The target was a [ribosomal protein bS18]-alanine N-acetyltransferase from a Porticoccaceae bacterium. Its binding site lay mostly across β-strands, where acidic side chains were interspersed with nonpolar patches and a few basic residues.

Target sequence: MSHSERDSNSFSLEKLRKTHLPIIWDMQKSEPYITWSERQFVESYDNVYVLLSGNNEIVGFTAILETPPDAEIHNLFICNELRGRGVGKILLKQAIQMMSAEVENLYLEVSEDNNIAIALYKSLGFEEIGARKNYYRKGSTSSNAIIMHLLI

Starting 65-residue minibinder: SILEIIIAIVQEELRRLRRERFQNGGEDNEEDDRRYSIAKKLLMILVALYRRMRSESSDESEEEQ

The predicted pose of the binder on its target:
Amino acid sequence: MSHSERDSNSFSLEKLRKTHLPIIWDMQKSEPYITWSERQFVESYDNVYVLLSGNNEIVGFTAILETPPDAEIHNLFICNELRGRGVGKILLKQAIQMMSAEVENLYLEVSEDNNIAIALYKSLGFEEIGARKNYYRKGSTSSNAIIMHLLI
Amino acid sequence: SILEIIIAIVQEELRRLRRERFQNGGEDNEEDDRRYSIAKKLLMILVALYRRMRSESSDESEEEQ
């Protein structure tokens, strides 16, 4: 390993392959905010991109639906070991670069309690534009999802 | 194509729901939230179907329109 940071310069975003599916499904099970069922991954297959490390290991993924002029981030996951190191920002910047040039508006929803993700999105220029009351978590616990928007 | 029209209709519904929920709060109720969730999922399914149909048409040169 050289002097430089291995994290920011060694990551690449690529389209999901079927062999990746069991890996990302298992990885996201520890996520406290959003966990997708296997069916959700299959239904979103064409919209999922995985972030690979220099060792060709999956370290994160995102699901983005493009309907120009809009796009929606439906999921974003970074493995616990790399959280707080700017890897989520790297992933999203690469995803935005890969989007159709016709995309002008990017939307997402994030739990009001997920301060780390909100800070990440704000650092990329996302702004809060609304909320979905009682969206997060079913049953007796209720929390709002914040709707955020980025003008590209 | 008919599928493109349906996609546009669902996309416009999403824009309307965002505008109504943001602008005046409207009736912030479970029904509107459910409609928003359904529209998002429907849009994803329809786009996936559109991409699959277009890819197969391009590869096989089918005349389905």
């Amino acid at each position: 390993m050289s002097h430089s940071e291995r994290d920011s310069n060694s990551f690449s975003l690529e389209k999901l392959r079927k062999t990746h599916l069991p890996i990302i499904w298992d990885m996201q099970k520890s996520e406290p905010y959003i966990t997708w069922s296997e069916r959700q991954f299959v239904e979103s297959y064409d919209n999922v991109y995985v972030l690979l490390s220099g060792n060709n290991e999956i370290v994160g993924f995102t699901a983005i639906l493009e309907t120009p002029p809009d796009a929606e981030i439906h999921n974003l996951f970074i493995c616990n070991e790399l959280r707080g190191r700017g890897v989520g920002k790297i992933l999203l910047k690469q995803a935005i670069q890969m989007m159709s040039a016709e995309v002008e508006n990017l939307y997402l929803e994030v739990s009001e309690d997920n301060n780390i993700a909100i800070a990440l999105y704000k650092s990329l220029g996302f702004e809060e534009i609304g909320a979905r009351k009682n969206y997060y978590r079913k049953g007796s616990t209720s929390s709002n999802a914040i709707i955020m928007h980025l003008l590209i | 194509s008919i599928l493109e029209i349906i996609i546009a209709i669902v996309q416009e519904e999403l824009r309307r729901l965002r505008r109504e929920r943001f602008q005046n709060g409207g009736e912030d109720n479970e029904e509107d939230d459910r409609r928003y969730s359904i529209a998002k999922k429907l849009l994803m399914i329809l786009v996936a179907l559109y991409r699959r149909m277009r890819s197969e048409s391009s590869d096989e040169s089918e005349e389905e329109q």

All structures were computed, and each mutation's effect was inferred from the predicted interface rather than measured. The binder met the site with two helices and their connecting loop.

The first candidate changed phenylalanine 22 to valine and lysine 40 to glutamate. On helix 1, Phe22 had rested against target Ile129, Gly130 and Ile147; on helix 2, Lys40 had formed a salt bridge with target Glu109, near Arg132. The pair was predicted to be deleterious, and the binder could not be placed reliably. Lost nonpolar surface and a reversed charge were both plausible causes.

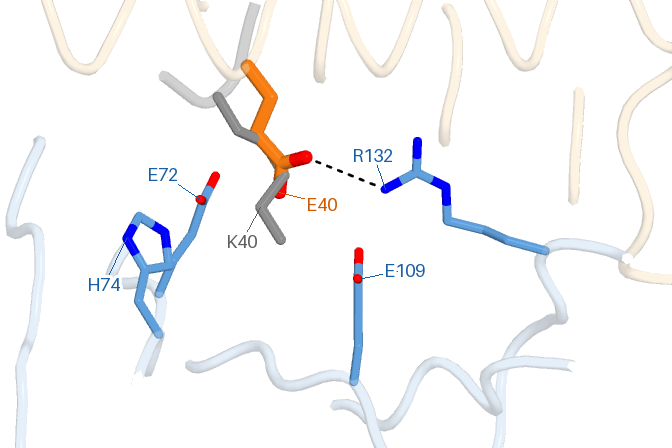
Lysine 40 to glutamate, with the old side chain gray, the new one orange, and target Glu72, His74, Glu109 and Arg132 blue. These views use one predicted model apiece and draw its polar contacts as dashes; the discussion ignores those that don't recur across predictions.

The next combined arginine 15 to glutamate, arginine 21 to aspartate and lysine 40 to asparagine. Arg15 and Lys40 had paired with target Asp70 and Glu109, while Arg21, on helix 1, hydrogen-bonded to the target's Ala131 backbone. The prediction was strongly deleterious, with no dependable binding geometry. Removing three positive charges and adding two negative ones probably suited the acidic surface poorly.

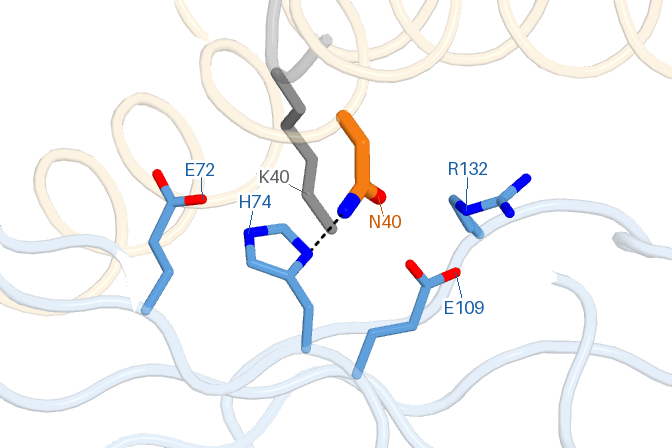
Lysine 40 to asparagine beside target Glu72, His74, Glu109 and Arg132.

Arginine 15 to isoleucine and arginine 18 to tyrosine altered the helix 1 partners of target Asp70 and Glu72, respectively; Arg18 had also lain against target Tyr107. This was predicted to be strongly deleterious and left the binder's position uncertain. Neither replacement could form a salt bridge, although their separate effects were unknown.

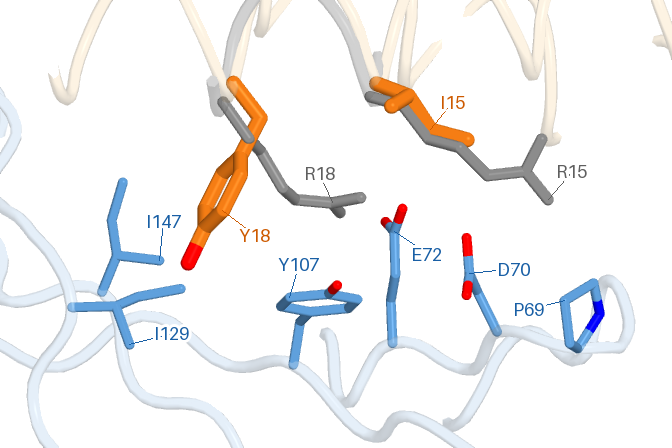
Arginine 18 to tyrosine and arginine 15 to isoleucine, superimposed on the earlier pose near target Asp70, Glu72 and Tyr107.

Another candidate carried phenylalanine 22 to isoleucine, glycine 26 to glutamate and valine 47 to glutamine. Phe22 had covered the target's Ile129 patch, Gly26 in the loop had no lasting partner, and Val47 on helix 2 had met target Leu65. Predicted to be beneficial, it became the running best. Ile22 nestled against target Tyr107, Ile129 and Ile147, Glu26 grazed Ala131 and Lys133, and Gln47 hydrogen-bonded to the target's Glu66 backbone. The binder also shifted: Arg21 gained a salt bridge with target Glu109, Arg15 left target Asp70 for the Pro68 backbone, and Gln11 lost its hydrogen bonds to target Thr67. Isoleucine may have fitted the nonpolar patch well, but no single mutation could be credited.

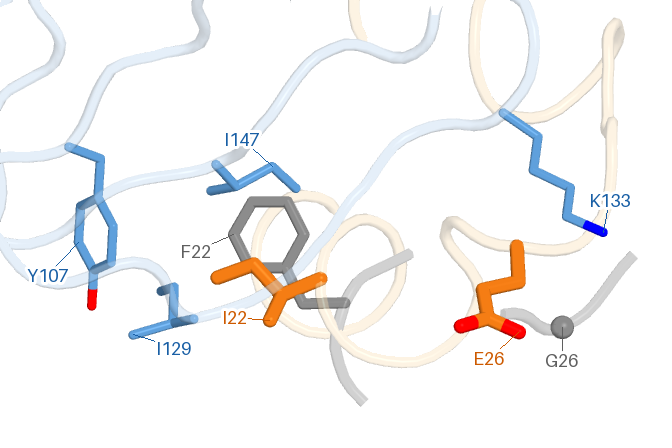
Phenylalanine 22 to isoleucine and glycine 26 to glutamate near target Tyr107, Ile129, Lys133 and Ile147, with the old binder superimposed on the new pose.

On that background came leucine 14 to valine and arginine 15 to isoleucine. Leu14 had brushed target Leu65 and Thr67, and Arg15 had contacted target Pro68 and Pro69. The predicted effect was beneficial, and both mutations were kept. Val14 only skimmed target Thr67, while Ile15 packed against it and binder Arg19 took up a salt bridge with target Asp70. With a neighbor serving that acid, position 15 apparently needed no charge.

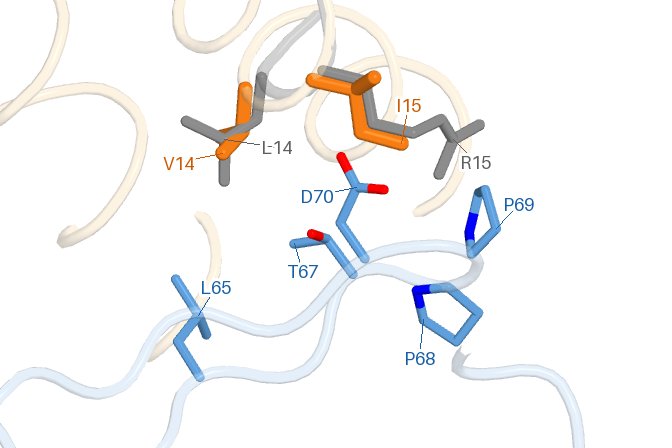
Arginine 15 to isoleucine and leucine 14 to valine beside target Leu65, Thr67, Pro68, Pro69 and Asp70.

Glutamate 30 to tryptophan and lysine 40 to arginine followed on helix 2. In the running best, Glu30 paired with target Arg137, and Lys40 now lay against target Leu65 and paired with Glu72. This candidate was predicted to be strongly deleterious. Trp30 found no steady partner, while Arg40 kept lysine's contacts and added target His74. The lost Glu30 salt bridge may have mattered, as may crowding, since binder Tyr36 stopped packing against target Glu72.

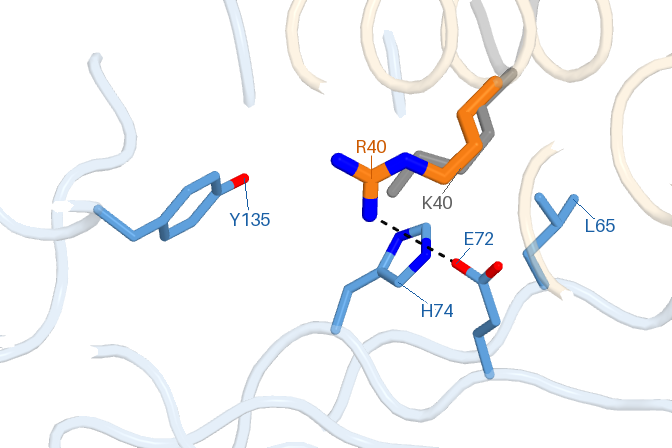
Lysine 40 to arginine among target Leu65, Glu72, His74 and Tyr135.

The next candidate joined glutamate 27 to aspartate, methionine 44 to histidine and glutamine 47 to arginine. The loop backbone at Glu27 had hydrogen-bonded to target Arg132; on helix 2, Met44 had rested on target Ser44 and Gln47 lightly touched Leu65 and Glu66. A strongly deleterious effect was predicted. Asp27 disengaged, yet His44 hydrogen-bonded to target Asn47 and Arg47 to the target's Glu66 backbone. The contacts did not explain so large a decline.

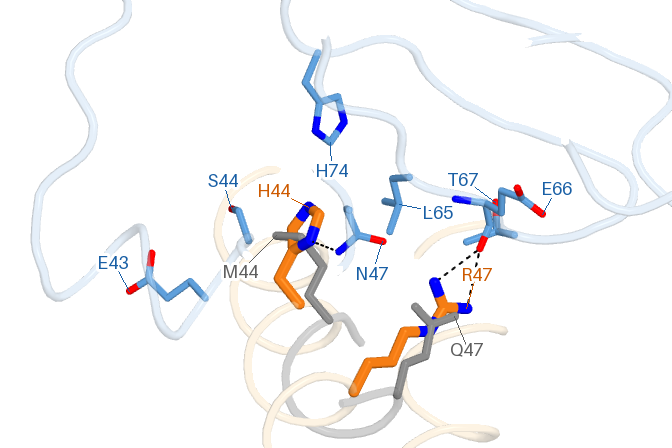
Methionine 44 to histidine and glutamine 47 to arginine facing target Glu43, Ser44, Asn47, Leu65 and Glu66.

Isoleucine 22 to arginine, glutamate 30 to leucine and lysine 40 to histidine involved the partners of the target's Tyr107–Ile129 patch, Arg137 and Glu72, respectively. Together they were predicted to be strongly deleterious, and no credible complex emerged. A charge on the nonpolar patch and the removal of salt bridges could each have contributed.

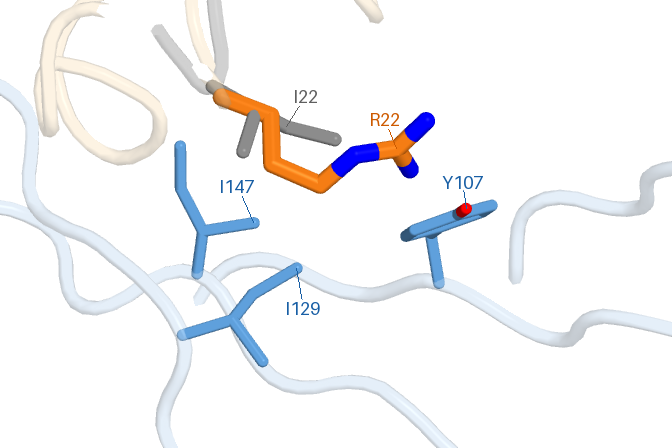
Isoleucine 22 to arginine, superimposed on the earlier pose against target Tyr107, Ile129 and Ile147.

Lysine 40 to arginine returned, now with aspartate 28 to tryptophan. Lys40 had paired with target Glu72, and Asp28 in the loop had skimmed target Lys133, Asn134 and Arg137. The prediction was deleterious. Trp28 leaned on target Arg132, which lost hydrogen bonds to the binder's loop, and Arg40 again reached target His74 as Tyr36 lost its packing. The repeated pattern suggested, without proving, that arginine was too bulky here.

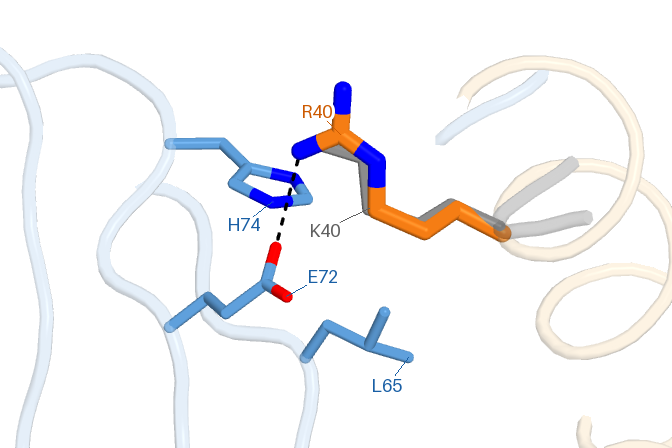
Lysine 40 to arginine beside target Leu65, Glu72 and His74.

Lysine 40 to leucine was then paired with lysine 41 to arginine. Lys40 had engaged target Leu65 and Glu72, whereas Lys41 had scarcely reached target Glu43. The candidate was predicted to be strongly deleterious, with its placement unresolved. Leucine offered a hydrocarbon chain but no charge for Glu72, the likelier cause.

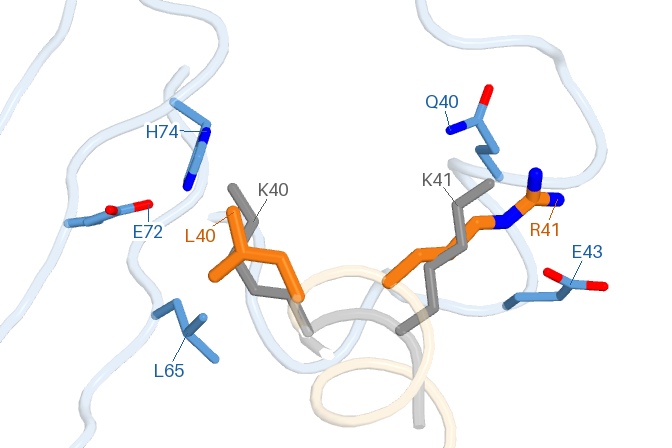
Lysine 40 to leucine and lysine 41 to arginine near target Glu43, Leu65, Glu72 and His74.

Next came arginine 19 to tyrosine, arginine 21 to leucine and aspartate 28 to serine. The arginines had bridged to target Asp70 and Glu109, while Asp28 made only glancing contacts. This set was predicted to be strongly deleterious and gave no trustworthy arrangement, probably because helix 1 relied on those ion pairs.

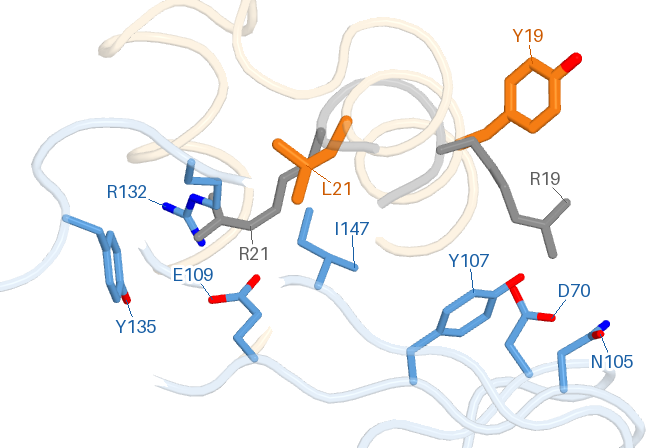
Arginine 21 to leucine and arginine 19 to tyrosine near target Asp70, Tyr107, Glu109 and Arg132.

Arginine 18 to glutamine was tried with glutamate 26 to lysine. Arg18 had bridged target Asp70 and Glu72, hydrogen-bonded to Thr67 and lain against Tyr107; Glu26 had shared a backbone hydrogen bond with target Ala131. The predicted effect was strongly deleterious. Gln18 merely brushed target Glu72 and Tyr107, and Lys26 made no lasting contact. Shorter and uncharged, glutamine presumably could not replace a guanidinium group spanning neighboring acids.

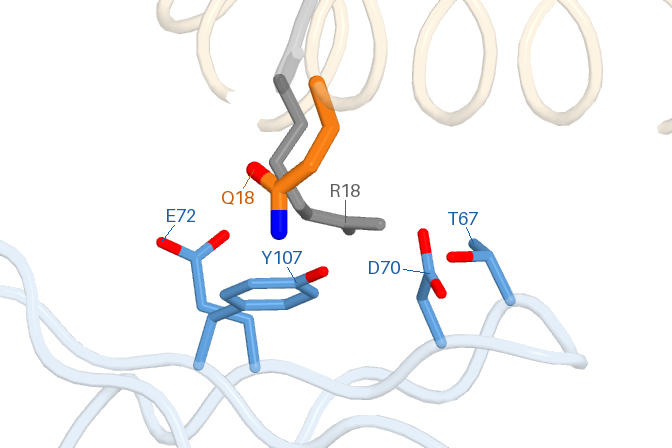
Arginine 18 to glutamine among target Thr67, Asp70, Glu72 and Tyr107.

Another candidate changed glutamate 27 to leucine and tyrosine 36 to arginine. The Glu27 backbone had bonded to target Arg132, and Tyr36 on helix 2 to target Glu72. It was predicted to be neutral, and the running best stood. Leu27 lost contact and Arg36 sat near the like-charged target Arg132. The old hydrogen bonds thus seemed dispensable, though it was unclear why the repulsion was tolerated.

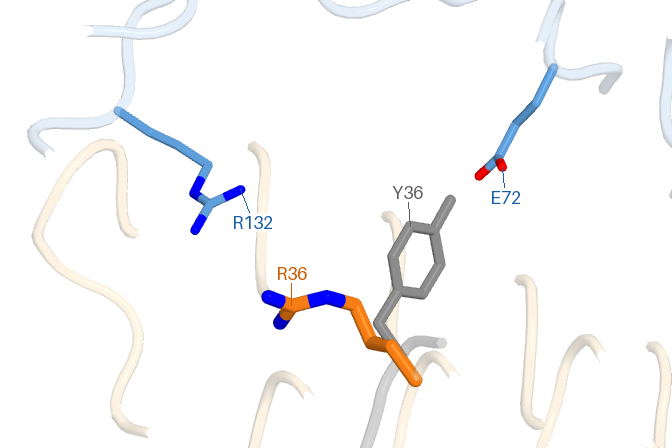
Tyrosine 36 to arginine near target Glu72 and Arg132.

Tyrosine 36 to valine accompanied arginine 51 to glutamine. Tyr36 had contacted target Glu72, and Arg51, farther along helix 2, had paired with target Asp46 near Lys15. The prediction was strongly deleterious, without a well-defined complex. Since tyrosine had appeared replaceable, the lost Asp46 bridge or valine's short, branched shape may have been responsible.

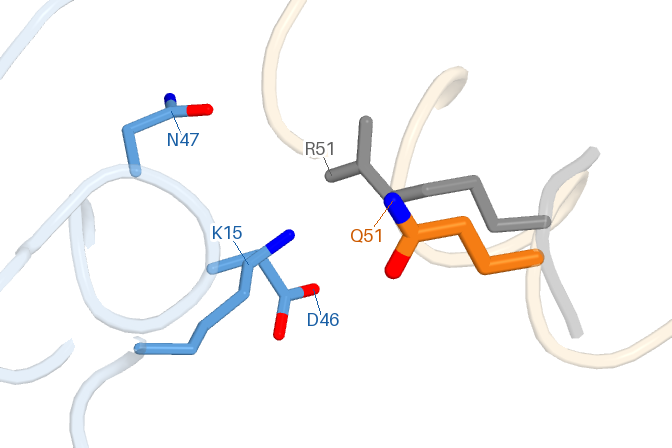
Arginine 51 to glutamine, superimposed on the earlier pose near target Lys15, Asp46 and Asn47.

Arginine 18 to glutamate and lysine 40 to phenylalanine changed both salt-bridge partners of target Glu72. They were predicted to be strongly deleterious, and the binder had no reliable orientation. Glu72 would probably have faced a repelling carboxylate and an uncharged ring.

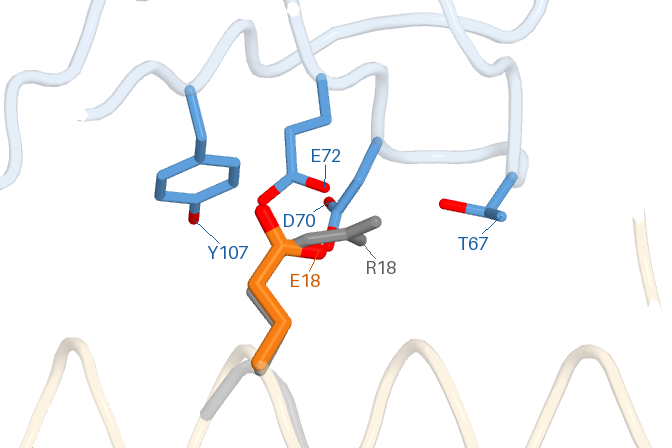
Arginine 18 to glutamate, superimposed on the earlier pose beside target Thr67, Asp70, Glu72 and Tyr107.

Glutamine 11 to methionine, isoleucine 15 to leucine and glutamate 27 to leucine came together. On helix 1, Gln11 and Ile15 had lain against target Thr67, with Gln11 also bonding to the Pro68 backbone; Glu27 had contacted target Arg132. A strongly deleterious effect was predicted, with docking uncertain. Because Leu27 had appeared in a neutral candidate, altered polarity or shape around Thr67 seemed the likelier cause.

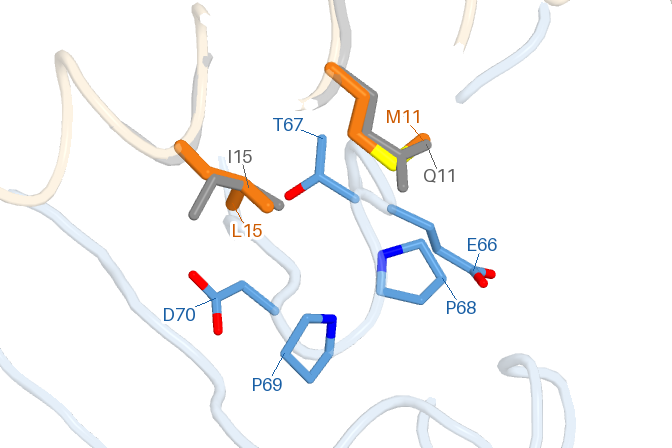
Isoleucine 15 to leucine and glutamine 11 to methionine, superimposed on the earlier pose along target Glu66 to Asp70.

In the loop, glycine 25 to alanine and glutamate 26 to alanine replaced residues whose backbones had hydrogen-bonded to target Arg132 and Ala131. The pair was predicted to be beneficial and entered the running best. Ala25 lightly touched target Ala131, Arg132 and Ile147, and Ala26 grazed Ala131. The loop gave up backbone hydrogen bonds, while binder Lys40 gained packing and a hydrogen bond with target His74. Alanine may have restricted the loop's flexibility and helped the helices settle.

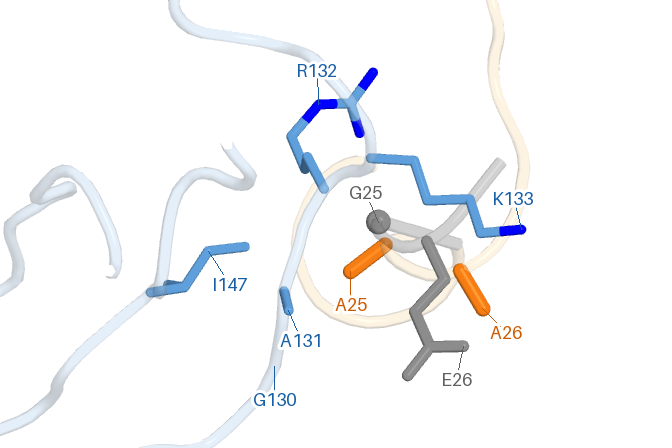
Glycine 25 to alanine and glutamate 26 to alanine near target Ala131, Arg132, Lys133 and Ile147.

Aspartate 28 to asparagine was combined with glutamate 63 to aspartate. Asp28 had brushed target Lys133, while Glu63 in the tail had no steady partner. Predicted to be neutral, the mutations were not retained. Asn28 hydrogen-bonded to the target's Lys133 backbone and Asp63 remained free, suggesting that this peripheral bond added little.

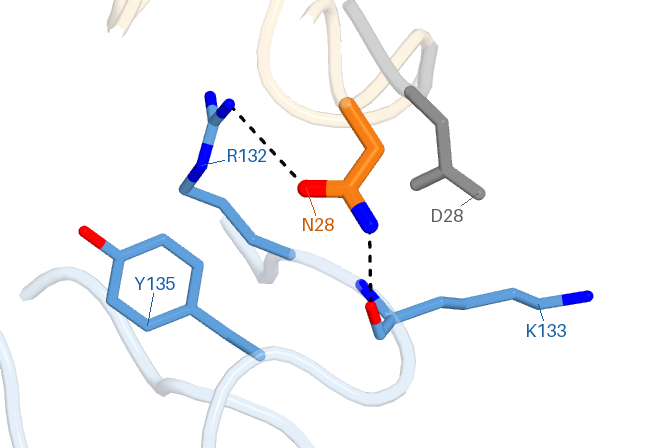
Aspartate 28 to asparagine beside target Arg132, Lys133 and Tyr135.

A further candidate carried glutamine 11 to lysine, glutamate 13 to leucine and glutamate 64 to aspartate. Of these, only Gln11 had steadily touched the target, at Thr67. The combination was predicted to be deleterious. Lys11 hardly reached Thr67 and the other two remained out of contact, so looser packing there was a plausible cause.

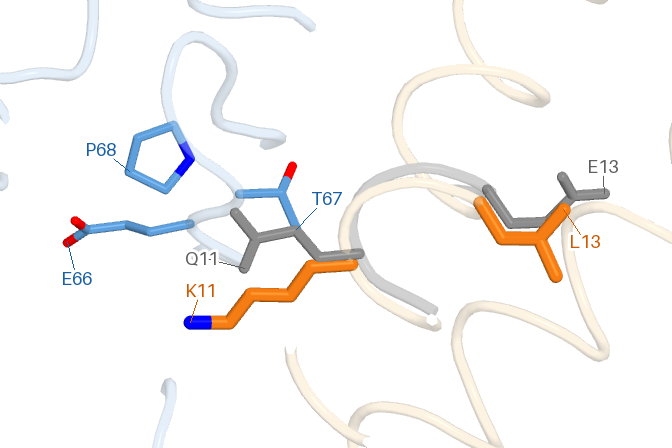
Glutamine 11 to lysine and glutamate 13 to leucine, with target Glu66, Thr67 and Pro68.

The best design overall was the candidate that introduced the two loop alanines. It carried Val14, Ile15, Ile22, Ala25, Ala26 and Gln47, together predicted to be strongly beneficial relative to the start.

Final sequence: SILEIIIAIVQEEVIRLRRERIQNAAEDNEEDDRRYSIAKKLLMILQALYRRMRSESSDESEEEQ

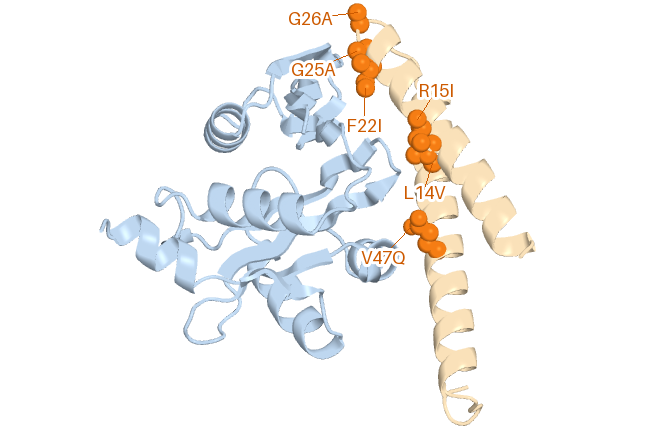
The final complex, with the target pale blue, the binder pale orange and side chains that differ from the start as orange spheres.

The predictions favored a binder that met the target's acids with positive side chains: Arg18 for Asp70 and Glu72, Arg19 for Asp70, Arg21 for Glu109, Lys40 for Glu72 and Arg51 for Asp46. Binder Asp33 supplied the opposite charge for target Arg132. Around these ion pairs, they favored close packing by uncharged residues, with Gln11 and Ile15 on target Thr67, Ile22 on target Tyr107 and Ile129, and Met44 on target Ser44, along with alanines at loop positions 25 and 26. Binder Tyr36 also contacted target Glu72 but appeared less essential. The clearest changes to avoid were replacements of Arg18 or Lys40, even lysine to arginine: although these always came with other mutations, every candidate containing one was predicted to be deleterious.